# Mutations of a minibinder against a PAAR domain-containing protein

Target, from a Pseudomonadota PAAR domain-containing protein: MERRRPEDQGRRLRLEDVMPGVACVGVDAAGGTQLGLQGANFKVDGNPIVLLGDHVAPHSPFEPPHVPDPTMAQGSPNFRLNGIPVCREGHVATCGHPTTGRPKFRIP

Starting minibinder, 66 residues: SFLRMIRFLERVISKIKDPLIRKMFQDNLLLFKEYISNGDYKEAEQKFKDIMGALLENLPIVFKNQ

Here is the predicted structure of the unmutated complex.
């Protein structure tokens, strides 16, 4: 990803750079589409947020551990919903793929 | 004005009973304040809408204790 301005690169991280967007069902992917519904009671733009242990769709290269049943393997240490850590952009599934996230609602 | 927007969000977020959900909104409010401080006013305006949208979309869990 390109840097916006040279002087910003040399000065400090912006707060948004350390607050990625929460992952959401149906619109985010960790190699495969986010499927899990442990977070169905909290939504961003109509899509439930993804929690630790939520299922990820089987996906390329279609060999273990990307199949048959990858799940989210990282979540926030400090932010939970229903007692379960929230996943955000950069958290990985059991397959090693990092998830994408929704910039509209962020956590560190 | 951005000051009135900040005061409004602080009031609404302070009413959230779940401390972890409240903290999530407080951190997003901090980002709103950061955009204002940096003069990123277009981003600030969008962030205000994003926070308001999340509050309105999730009213049952945000303002009701389970």
């Amino acid at each position: 990803m390109e840097r916006r301005r040279p002087e910003d690169q040399g000065r400090r991280l912006r707060l948004e750079d350390v607050m990625p967007g929460v992952a959401c069902v149906g619109v985010d992917a960790a190699g495969g589409t986010q499927l899990g519904l442990q977070g169905a009671n909290f939504k961003v733009d109509g899509n439930p947020i993804v929690l630790l242990g939520d299922h990820v769709a089987p996906h390329s290269p279609f060999e273990p551990p990307h199949v048959p049943d990858p799940t989210m393997a990282q979540g926030s240490p400090n932010f939970r919903l229903n007692g379960i850590p929230v996943c955000r952009e950069g958290h990985v599934a059991t397959c090693g793929h990092p998830t994408t996230g929704r910039p509209k609602f962020r956590i560190p | 004005s951005f000051l009135r927007m900040i005061r409004f969000l602080e009031r609404v977020i302070s009413k959230i009973k779940d401390p972890l959900i409240r903290k999530m909104f407080q951190d997003n409010l901090l980002l709103f304040k950061e955009y204002i401080s940096n003069g990123d006013y277009k981003e600030a305006e969008q962030k205000f809408k994003d926070i308001m949208g999340a509050l309105l979309e999730n009213l049952p869990i945000v303002f009701k204790n389970q």

The target site consisted mostly of loops, where hydrophobic F42, F79 and F105 lay among polar and charged residues. Binder helix 2 met these phenylalanines and the target's helical L15 and E16, while helix 3 contacted target N41 to G46, K104 and F105. All structures and binding outcomes were computed, and experiments might show otherwise.

## Design 1: I61->Q

The I61->Q variant's predicted grip was looser than that of the starting design, which was kept. In helix 3, isoleucine had rested against target N41; glutamine hydrogen-bonded to it and touched target L81. The new bond may not have repaid the cost of desolvating an amide.

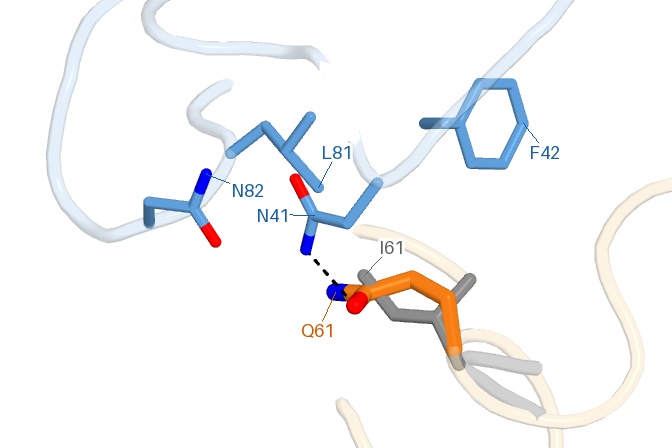
I61->Q, with the old side chain in gray, the new in orange, and target N41, F42, L81 and N82 in blue. Throughout, dashed lines are the polar contacts of just the one model drawn; the description keeps to bonds found in a majority of the models.

## Design 2: E34->Q and N58->D

Carrying E34->Q and N58->D, the binder was predicted to attach far less firmly, and both were dropped. Position 34 in helix 2 lost target L15. Position 58 in helix 3 exchanged target F42 and a backbone hydrogen bond with K43 for F105 and the R106 backbone, and the pose shifted. Aspartate lacks asparagine's hydrogen-bond donor, a possible cause, although neither mutation was isolated.

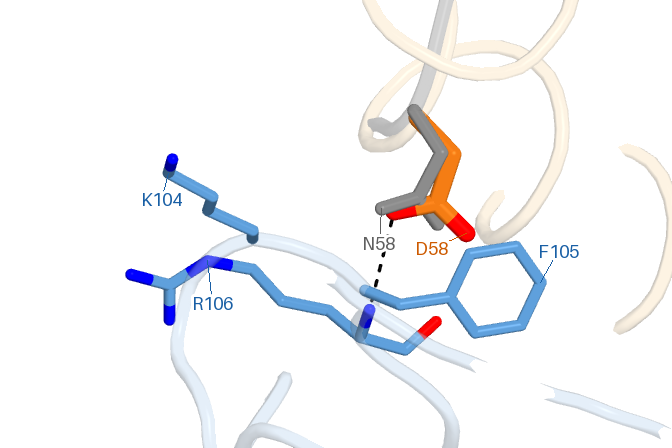
N58->D near target K104, F105 and R106, with the old binder superposed on the new pose.

## Design 3: A54->I

The binder with A54->I outperformed the start in predicted binding and became the best design so far. In helix 3, alanine had reached only target F105, whereas isoleucine also met F42, V44 and K104, probably filling a hydrophobic gap between two loops. Binder D27 also gained contact with target F79.

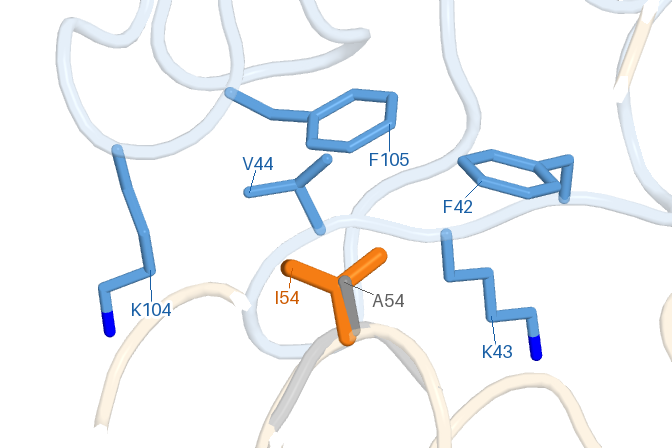
A54->I among target F42, K43, V44, K104 and F105.

## Design 4: D50->W

The D50->W variant's modelled grip was about equal to that of the best design so far, so D50 stayed. Both side chains lay against target K104 from helix 3, and the large indole found no further partner.

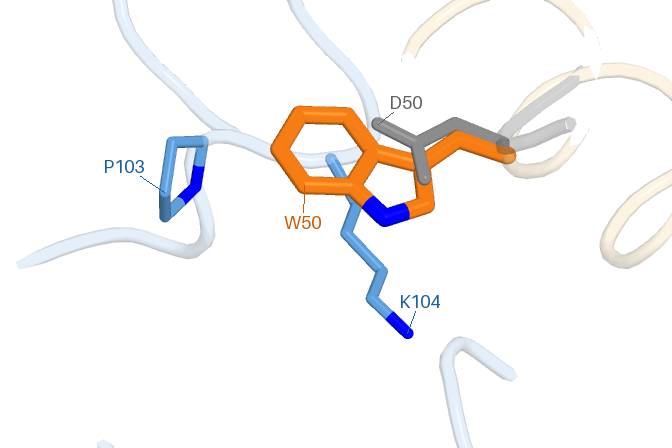
D50->W beside target P103 and K104.

## Design 5: K47->S and E57->D

With K47->S and E57->D in helix 3, the binder was expected to attach about as firmly, and neither was retained. Serine lost a hydrogen bond to the target K104 backbone, and aspartate lost those to the target D45 and G46 backbone, along with nearby packing. Removing binder K47's positive charge from beside target R106 may have compensated, or these bonds may have contributed little.

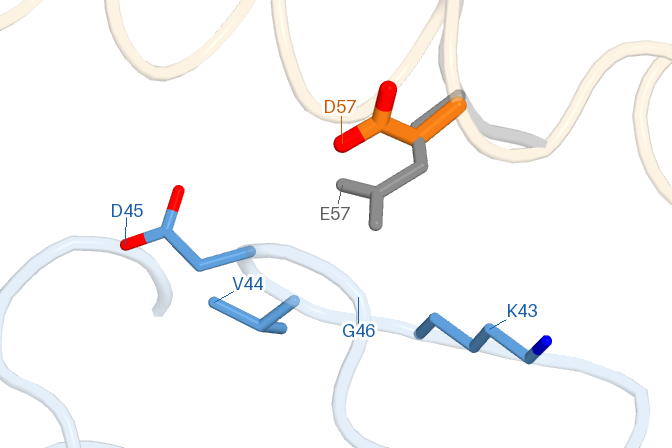
E57->D beside target K43, V44, D45 and G46.

## Design 6: N58->I

The binder bearing N58->I fell far short of the best design so far in predicted binding, and N58 was kept. Asparagine had touched target F42 and hydrogen-bonded to the K43 backbone. The variant could not be placed reliably, so its contacts were unknown, but isoleucine's side chain cannot supply that bond.

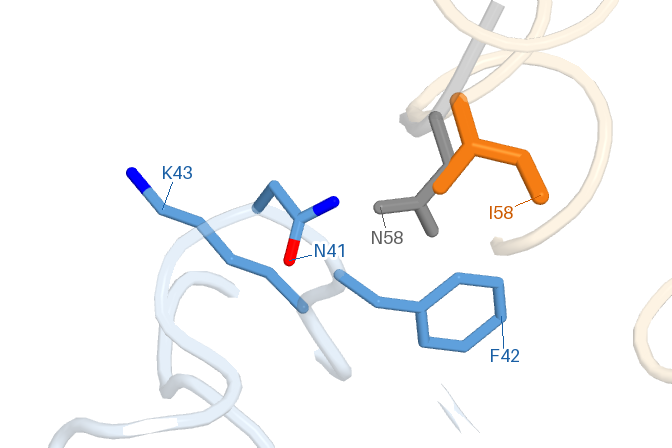
N58->I near target N41, F42 and K43, with the variant superposed on the earlier pose.

## Design 7: E57->R

The E57->R variant's computed grip was far looser, and the mutation was discarded. Arginine might seem a natural partner for target D45, yet no dependable binding arrangement emerged. The target loop from K43 to G46 may instead favor an acidic group that accepts backbone hydrogen bonds, or lack room for arginine.

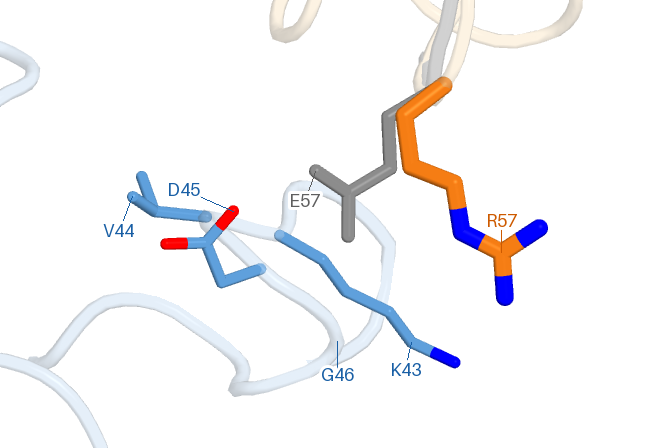
E57->R near target K43 to G46, with the variant superposed on the earlier pose.

## Design 8: F25->L and Y35->F

Carrying F25->L and Y35->F in helix 2, the binder was predicted to hold far less firmly, and neither was kept. Leucine still touched target F105 but lost F42, while phenylalanine stayed against target E16 without tyrosine's hydrogen bond. Either loss, or both, could have been responsible.

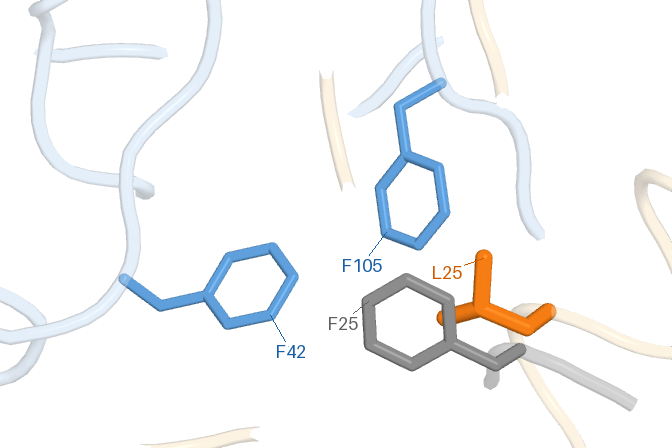
F25->L beside target F42 and F105.

## Design 9: D27->Y

The binder with D27->Y surpassed the best design so far in modelled binding, and the mutation joined A54->I. From helix 2, aspartate had touched only target F79; tyrosine also reached M19 and P108. An aromatic ring probably suited this nonpolar patch better than a carboxylate. Binder I21 additionally met target L81.

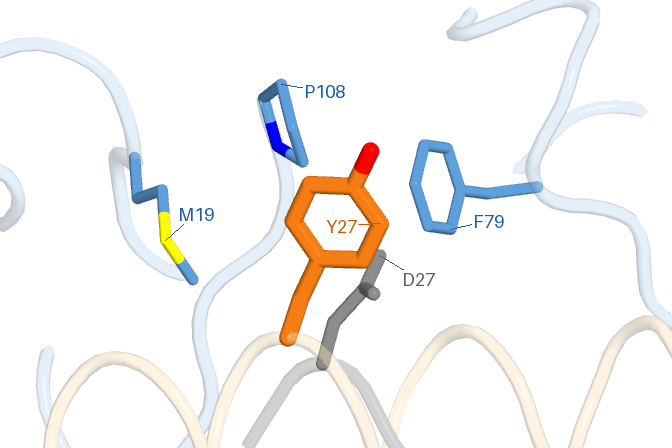
D27->Y among target M19, F79 and P108.

## Design 10: E57->Y

The E57->Y variant's predicted grip was much looser, so E57 remained. Tyrosine kept only the contact with target K43, lost the backbone hydrogen bonds, and came with a shifted pose. As with arginine, a bulky, nonacidic residue appeared to fit this loop poorly.

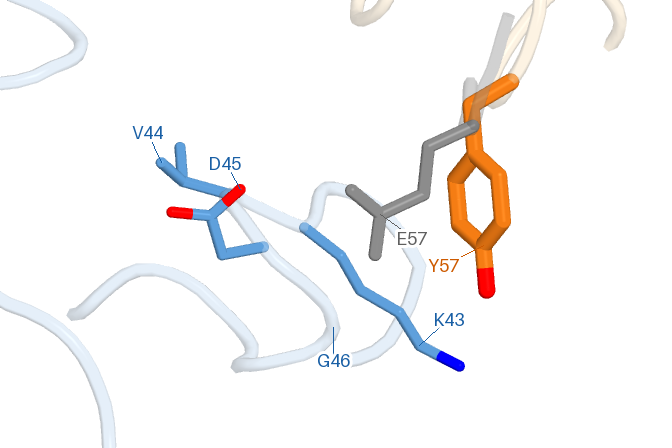
E57->Y beside target K43, V44, D45 and G46.

## Design 11: N38->K and I54->A

With N38->K and I54->A, the binder was expected to attach far less firmly, and both were rejected. In helix 2, asparagine had only grazed target R4, and lysine brought a positive charge near target R12. Alanine kept target F105 but lost F42 and K104. Given design 3, lost packing probably contributed, possibly alongside charge repulsion.

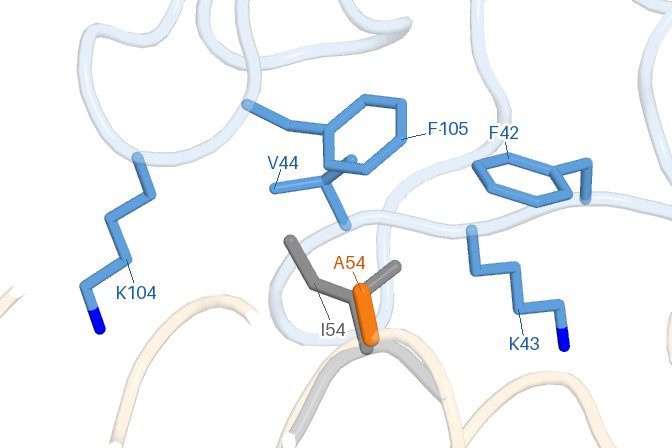
I54->A among target F42, K43, V44, K104 and F105.

## Design 12: K23->H and L30->M

The binder bearing K23->H and L30->M in helix 2 greatly underperformed the best design so far in predicted binding and was set aside. Histidine kept the contact with target F79 and added a hydrogen bond to the N78 backbone. Methionine lost target L15, and binder L31 traded target E16 for M19. These mixed changes did not clearly explain so large a decline.

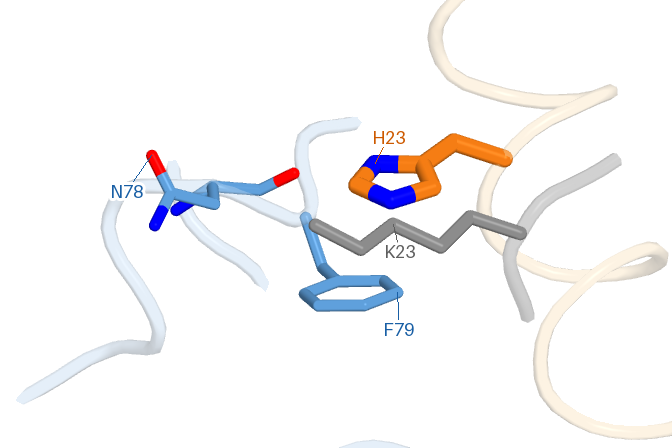
K23->H beside target N78 and F79.

## Design 13: N28->I and I61->F

The modelled grip of the N28->I, I61->F variant was far looser, and neither mutation was adopted. In helix 2, isoleucine kept target F105 but lost R106, including the hydrogen bond to its backbone. Phenylalanine at position 61 added target F42 and L81 to the N41 contact. The lost bond may have outweighed the added packing, although the two effects were not separated.

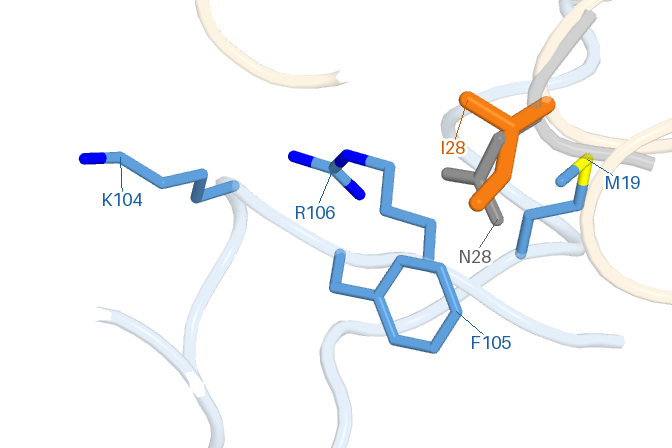
N28->I near target M19, K104, F105 and R106.

## Design 14: L20->Y and Y27->M

Carrying L20->Y and Y27->M in helix 2, the binder was predicted to attach more firmly, and both were carried forward. Leucine had touched only target R80, whereas tyrosine spanned N78, F79 and R80. Methionine preserved the contacts with target M19, F79 and P108, and binder E34 gained a hydrogen bond to the target L15 backbone. Broader coverage around target F79 plausibly helped, but neither mutation could be credited alone.

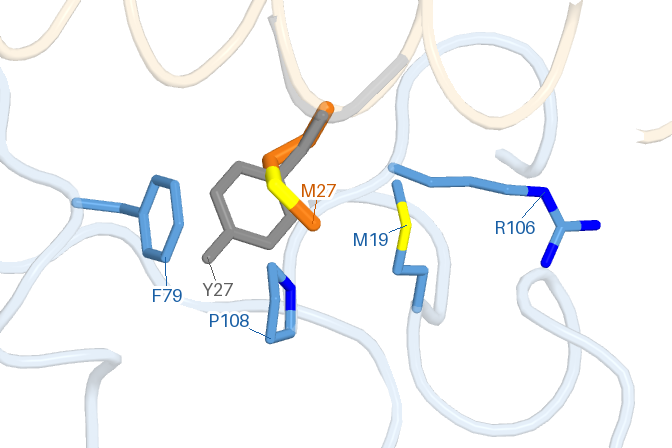
Y27->M among target M19, F79, R106 and P108.

## Design 15: Y35->R

The binder with Y35->R roughly matched the best design so far in computed binding, and Y35 stayed. Arginine replaced the hydrogen bond to target E16 with a salt bridge but lay near target R106, so attraction and repulsion may have cancelled.

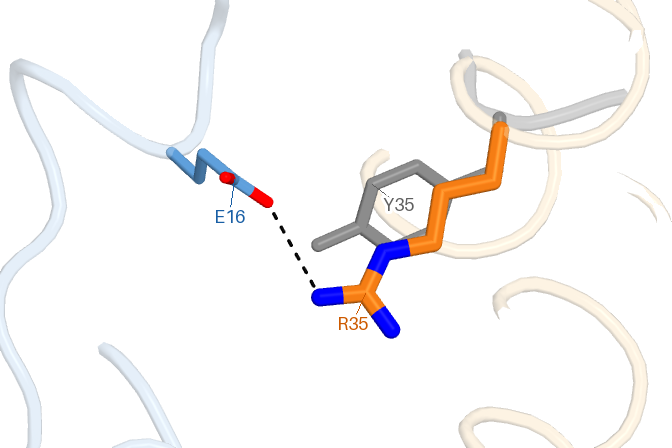
Y35->R beside target E16.

## Design 16: E57->D

The E57->D variant's predicted grip was scarcely tighter or looser, and E57 was retained. Aspartate made no stable contact with the target loop that glutamate had engaged. Together with design 5, this suggested that the backbone bonds were dispensable, and that arginine and tyrosine had suffered from their bulk or the missing negative charge.

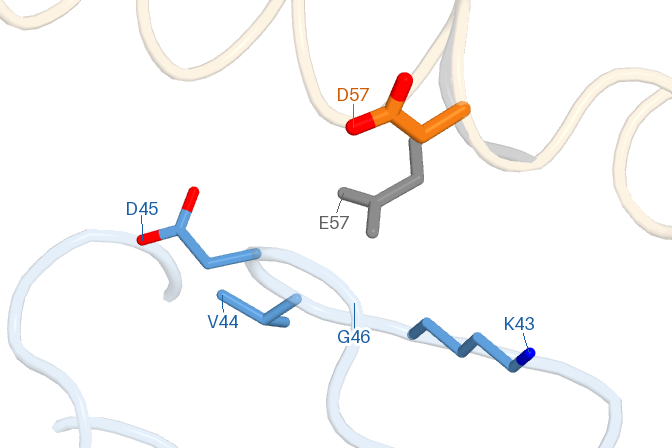
E57->D near target K43, V44, D45 and G46.

## Final design and interface preferences

Design 14 was the best overall, with this sequence: SFLRMIRFLERVISKIKDPYIRKMFQMNLLLFKEYISNGDYKEAEQKFKDIMGILLENLPIVFKNQ

It differed from the start by L20->Y, D27->M and A54->I, had a confidently modelled interface, and was predicted to bind far better.

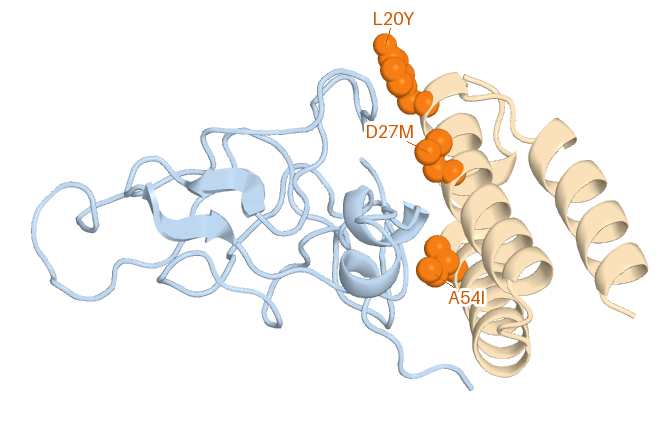
The final complex, with the target pale blue, the binder pale orange, and side chains differing from the start as orange spheres.

The predictions favored broad hydrophobic coverage of target F42, F79 and F105. On the binder, this meant isoleucine rather than alanine at 54 and tyrosine or methionine at 27, supported by M24, F25 and Y20. They also favored asparagine at 58, and probably at 28, where small amides hydrogen-bonded to the target backbone. Position 35 accepted tyrosine or arginine, both able to donate a hydrogen bond to target E16; position 57 accepted either acidic residue; and position 50 gained nothing from tryptophan.

The predictions disfavored arginine or tyrosine at binder position 57, isoleucine at 58, glutamine in place of isoleucine at 61, and trimming F25 and Y35 together. Added bulk was favored where it reached nonpolar target surface while leaving the two asparagines' backbone bonds intact.